# Fitting a nanobody to the repressor YvoA

How can a binder cover hydrophobic side chains when charged ones lie among them? This site on the HTH-type transcriptional repressor YvoA mixes both across several helices and a loop, and burying a charge without a partner is costly.

Target sequence: MEWKLDDSRPIWPQLKEQLIIAIVAGRFQMGGSFPTVRELAEDAGVNRNTMQRALSELEHDGFVITNRTAGRTVTTDEGLVARMKEQIAMQNIEKFIREMEAIGYGADDIVKMIQERGVEKK

Starting nanobody: QWQLVESGGGLVQAGGSLRLSCTASGFTLSDFYNGWYRQTAGNEREWVAFIYDGGITDYADSVKGRFTISRDNAKNTVYLQMNSLKPEDTAVYYCATEFPFISRIDSWGQGTPVTVSS

All structures and binding effects here are inferred by computation, not observed in experiments. Numbering is sequential along each chain and follows no antibody scheme. Edited residues belong to the binder, and their contact partners to the target. Each trial modifies the incumbent, the best design so far, and edits carry forward only when they produce a new incumbent.

## Trial 1

Phe99 in CDR3 lies against the target's Glu94, Lys95 and Arg98. What does Phe99Asn do?

Result: The predicted effect is strongly negative, and no reliable binding pose emerges. Asparagine probably cannot replace the ring's fit against the hydrocarbon stems of those charged residues.

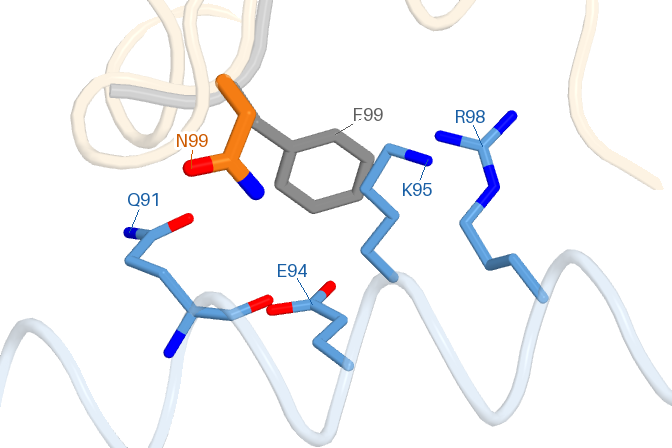
Phe99Asn overlaid on the incumbent's pose, with the old side chain gray, the new one orange, and target Gln91, Glu94, Lys95 and Arg98 blue. In every panel, a dashed line is a polar contact in that particular model; the text goes by what most predictions agree on, which may be fewer bonds.

## Trial 2

In CDR3, Phe101 contacts target Glu17, Ile20, Ile21, Met84 and Ile88, while Asp106 pairs with Arg98. How does Phe101Arg/Asp106Leu fare?

Result: A large negative effect is predicted, with the pose uncertain. Placing a charge in a hydrophobic patch, losing the salt bridge, or both could be responsible.

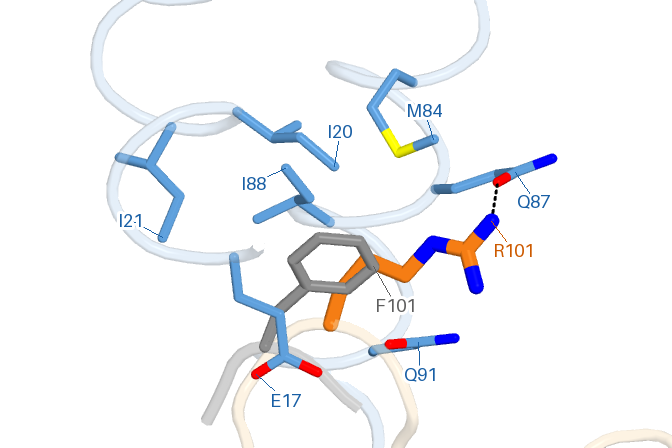
Phe101Arg beside target Glu17, Ile20, Ile21, Met84 and Ile88.

## Trial 3

Asp58 in CDR2 hydrogen-bonds to target Trp12 and forms a salt bridge with Arg53. Phe99 covers Glu94, Lys95 and Arg98. What follows from Asp58Ala/Phe99Ser?

Result: The predicted effect is negative, and the binder cannot be placed confidently. Both side chains shrink, so support may be lost at either position.

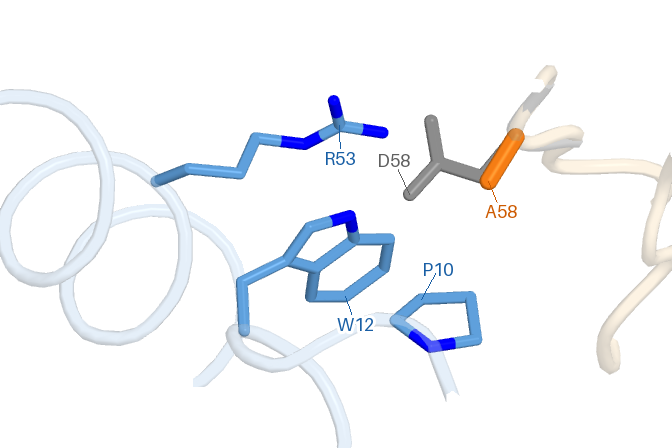
Asp58Ala beside target Pro10, Trp12 and Arg53.

## Trial 4

Tyr52 in CDR2 rests on target Trp12 and Pro13, and Asp106 pairs with Arg98. What about Tyr52Val/Asp106Trp?

Result: This pair has a negative predicted effect. Val52 makes no lasting contact, while Trp106 lies against Arg98. Binder Phe99 loses Arg98, and binder Phe50 gains Pro13. The new packing apparently fails to repay the losses.

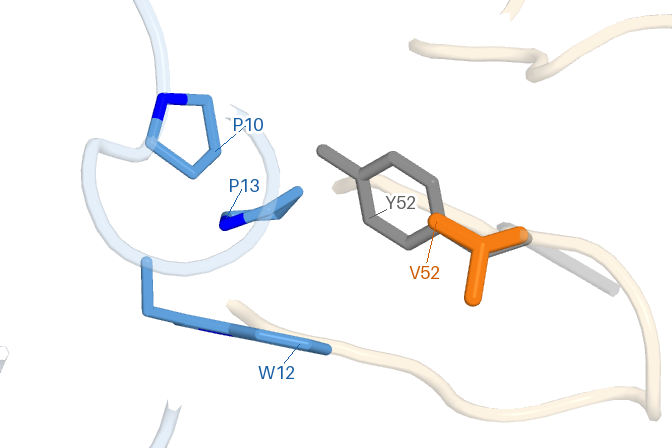
Tyr52Val near target Pro10, Trp12 and Pro13.

## Trial 5

Pro100 in CDR3 touches target Gln91. Phe101 occupies the hydrophobic patch, its backbone hydrogen-bonded to Glu17. How does Pro100Ser/Phe101His compare?

Result: The effect is predicted to be strongly negative, with no dependable pose. Serine may loosen the loop, and histidine may be too small and polar for the patch.

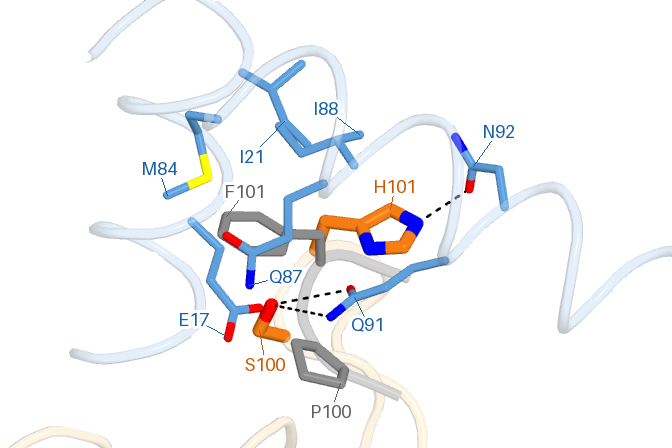
Pro100Ser/Phe101His with target Glu17, Ile21, Met84, Ile88 and Gln91.

## Trial 6

Tyr33 in CDR1 hydrogen-bonds to target Glu17, Tyr52 contacts Trp12 and Pro13, and Asp58 engages Trp12 and Arg53. What does Tyr33Arg/Tyr52Phe/Asp58Ile do?

Result: The prediction is a large negative effect, and the pose is unresolved. Removing the polar partners of Trp12 and Arg53 may contribute, but the three edits cannot be separated.

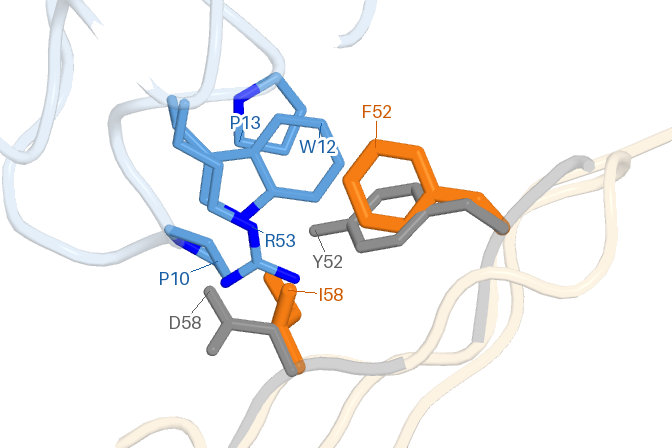
Tyr52Phe/Asp58Ile overlaid on the incumbent's pose, with target Pro10, Trp12, Pro13 and Arg53.

## Trial 7

Asp58 offers its carboxylate to target Trp12 and Arg53. What happens with Asp58Lys alone?

Result: Its predicted effect is strongly negative, leaving no trustworthy pose. Lysine cannot accept tryptophan's hydrogen bond and probably repels Arg53.

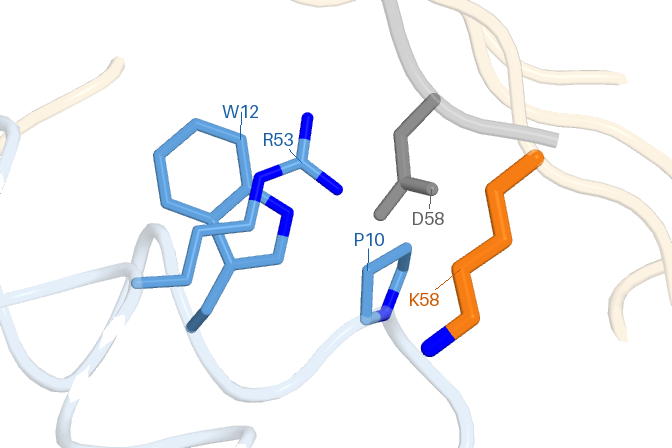
Asp58Lys beside target Pro10, Trp12 and Arg53.

## Trial 8

Ser103 in CDR3 hydrogen-bonds through its backbone to target Arg9. How does Ser103Gly fare?

Result: The predicted effect is positive, and this design becomes the incumbent. Gly103 only grazes Arg9, and binder Ile105 loses its contact with that residue. The contacts do not explain the gain.

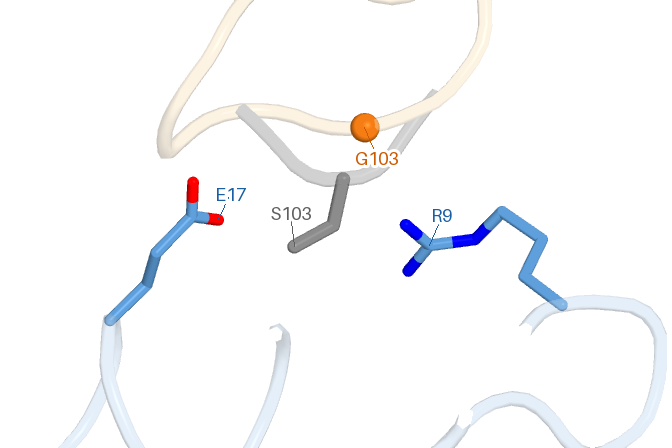
Ser103Gly near target Arg9 and Glu17.

## Trial 9

Binder Glu98 in CDR3 lies against target Arg9 in a salt bridge, but also sits near the like-charged Glu17. What follows from Glu98Ala?

Result: On balance, the predicted effect is negative. Ala98 has no stable partner, although binder Tyr37 gains a hydrogen bond to the Ser8 backbone, and binder Phe50 and Gly103 engage Arg9. The salt bridge seems to outweigh any repulsion from Glu17.

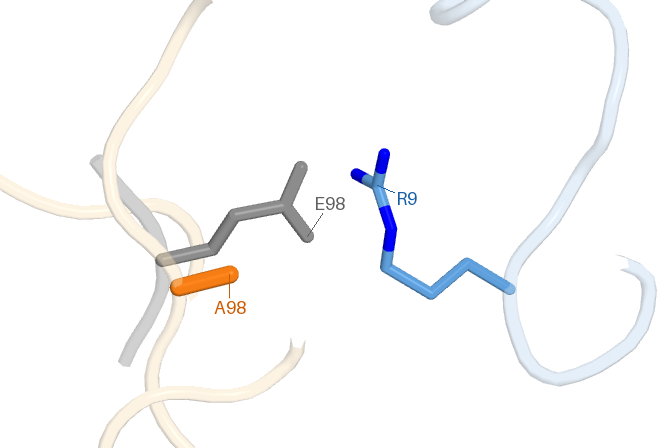
Glu98Ala beside target Arg9.

## Trial 10

Tyr33 bonds to target Glu17, Asp58 holds Trp12 and Arg53, and Ile105 in CDR3 now touches Arg98. What about Tyr33Asn/Asp58Leu/Ile105Trp?

Result: A negative effect is predicted. Leu58 contacts Pro10, Trp12 and Pro13, but Asn33 scarcely reaches Glu17 and Trp105 finds no consistent partner. Elsewhere in the binder, Tyr52 loses Trp12, Thr57 loses its backbone bond to Arg53, and Trp2 gains Glu94. Added packing appears a poor substitute for these polar bonds.

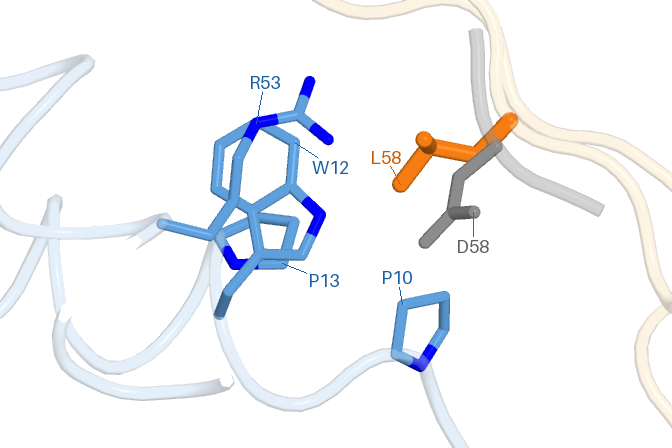
Asp58Leu with target Pro10, Trp12, Pro13 and Arg53.

## Trial 11

In CDR1, Asp31 brushes target Gln91 and Phe32 has no regular partner. Ile102 in CDR3 contacts Gln91, Asn92 and Lys95. How does Asp31Lys/Phe32Tyr/Ile102Gly compare?

Result: Together they have a positive predicted effect, and all three enter the incumbent. Lys31 still only brushes Gln91, but Tyr32 hydrogen-bonds to Glu94, and the Gly102 backbone to Lys95. Binder Tyr37 bonds to the Ser8 backbone, and the binder's Gly103 backbone to Arg9. These bonds plausibly outweigh both the lost packing and binder Arg104's approach to the like-charged Lys95, though no single edit can be credited.

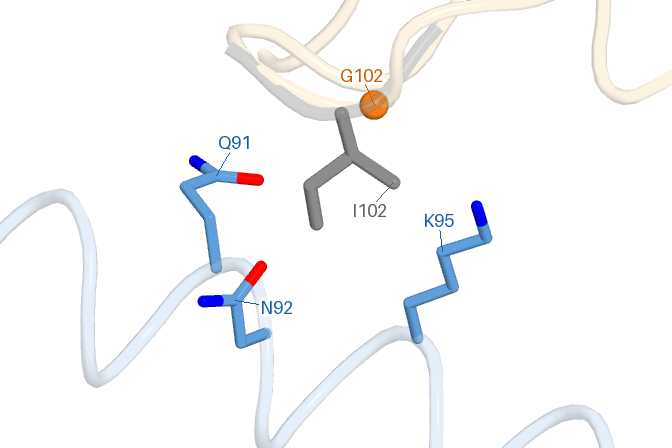
Ile102Gly beside target Gln91, Asn92 and Lys95.

## Trial 12

Phe50 in CDR2 touches target Pro10, Phe99 covers Glu94, Lys95 and Arg98, and the Gly103 backbone bonds to Arg9. What does Phe50Val/Phe99Glu/Gly103Asp do?

Result: The predicted effect is strongly negative. Val50 keeps Pro10, and salt bridges join Glu99 to Arg98 and Asp103 to Lys95. However, binder Tyr37 loses Ser8, and binder Pro100 loses Gln91. Given trial 1, removing the Phe99 ring is a likely cause, one that charge pairing seems unable to offset.

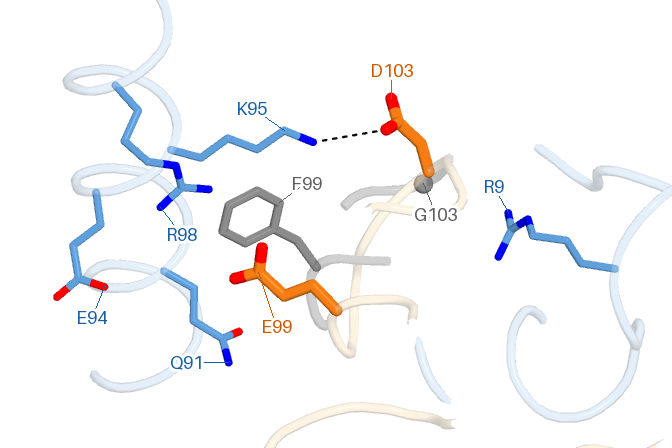
Phe99Glu/Gly103Asp with target Arg9, Glu94, Lys95 and Arg98.

## Trial 13

Lys31 makes glancing contact with target Gln91, and the Gly103 backbone bonds to Arg9. What happens with Lys31Arg/Gly103Asp?

Result: A positive effect is predicted, making this the incumbent. Arg31 forms a salt bridge with Glu94. Asp103 keeps the backbone bond to Arg9 and pairs with Lys95, which loses its bond to binder Gly102. Matching charges around an intact binder Phe99 probably helps, though each edit's share is unknown.

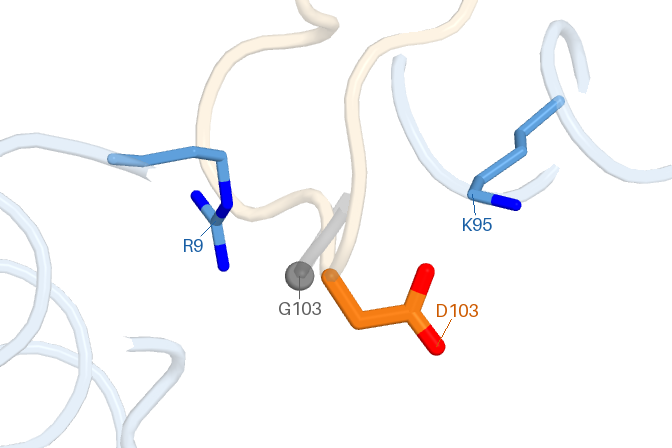
Gly103Asp with target Arg9 and Lys95.

## Trial 14

Phe99 rests on target Glu94, Lys95 and Arg98, while Asp103 engages Arg9 and Lys95. How does Phe99Asn/Asp103Glu fare?

Result: The predicted effect is large and negative, with no settled pose. Phe99Asn behaves similarly alone, so this says little about the longer acid at position 103.

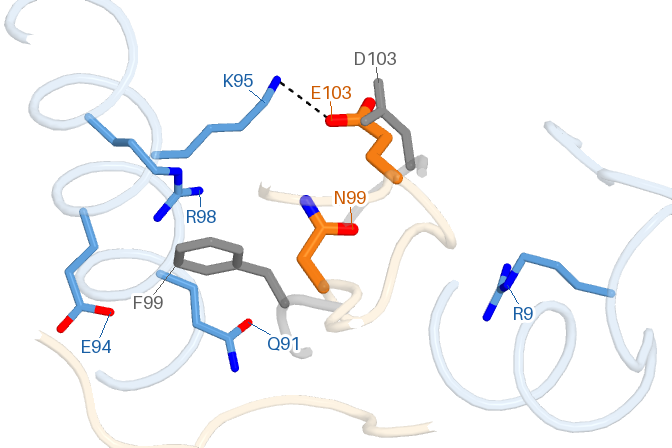
Phe99Asn/Asp103Glu near target Arg9, Glu94, Lys95 and Arg98.

## Trial 15

Arg31 pairs with target Glu94, and Phe101 contacts Glu17 and the hydrophobic patch. What follows from Arg31Tyr/Phe101Ile?

Result: A strongly negative effect is predicted, and the binder's placement is uncertain. Isoleucine is hydrophobic but may lack the ring's reach and flat shape. Losing the Arg31 salt bridge could also matter.

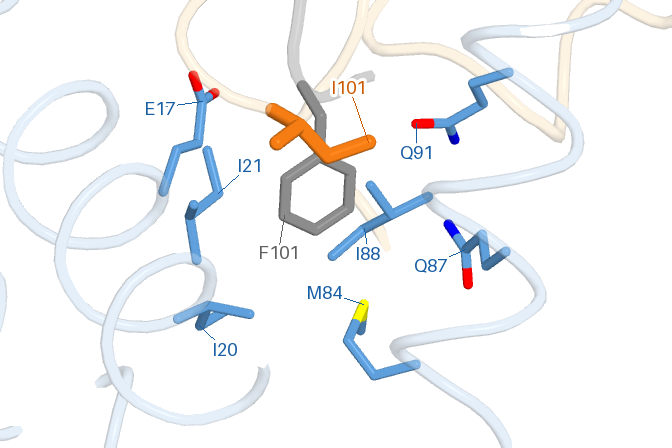
Phe101Ile beside target Glu17, Ile20, Ile21, Met84 and Ile88.

## Trial 16

Arg31 and Phe99 share target Glu94, and Phe99 also touches Lys95 and Arg98. What about Arg31Tyr/Phe99Trp?

Result: Here the predicted effect is strongly negative. Trp99 keeps the same partners, but Tyr31 makes no persistent contact and binder Tyr32 loses its hydrogen bond to Glu94. Stripping Glu94 of polar partners may be the cost, and the larger ring could contribute by crowding.

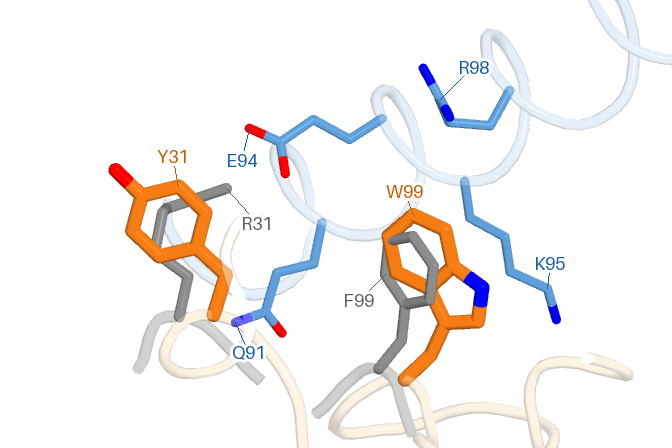
Arg31Tyr/Phe99Trp with target Gln91, Glu94, Lys95 and Arg98.

## What the target asks of a binder

The best design comes from trial 13. It carries Asp31Arg/Phe32Tyr/Ile102Gly/Ser103Asp relative to the start, with a large positive predicted effect and a confidently modelled interface.

Final sequence: QWQLVESGGGLVQAGGSLRLSCTASGFTLSRYYNGWYRQTAGNEREWVAFIYDGGITDYADSVKGRFTISRDNAKNTVYLQMNSLKPEDTAVYYCATEFPFGDRIDSWGQGTPVTVSS

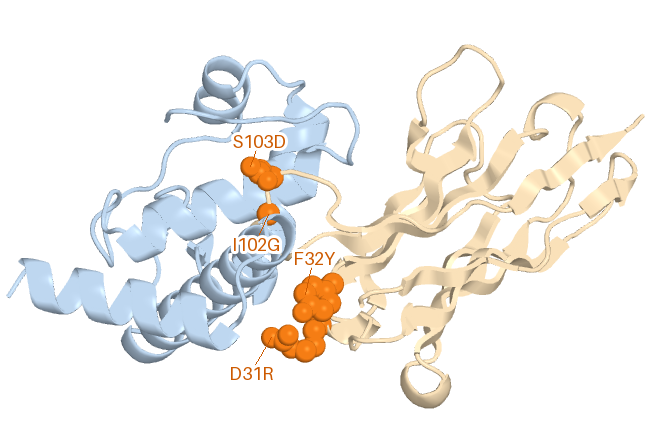
The final complex, with the target pale blue, the binder pale orange, and side chains that differ from the start as orange spheres.

The predictions favor two phenylalanines in the binder's CDR3: Phe99 across target Glu94, Lys95 and Arg98, and Phe101 against Ile20, Ile21, Met84 and Ile88. Every design replacing either fares worse, although Phe101 is never edited alone.

Around these rings, they favor complementary polar groups. Single edits support the binder acids Asp58, facing Trp12 and Arg53, and Glu98, facing Arg9. Combined edits support Arg31 and Tyr32 toward Glu94, a small Gly102, and Asp103 toward Lys95. More tentatively, they support keeping Tyr33 against Glu17, Tyr52 against Trp12, and Asp106 against Arg98.

The predictions disfavor a positive charge at binder position 58, trading salt bridges for hydrophobic bulk, and giving up either central ring, even when the replacement gains a charge pair.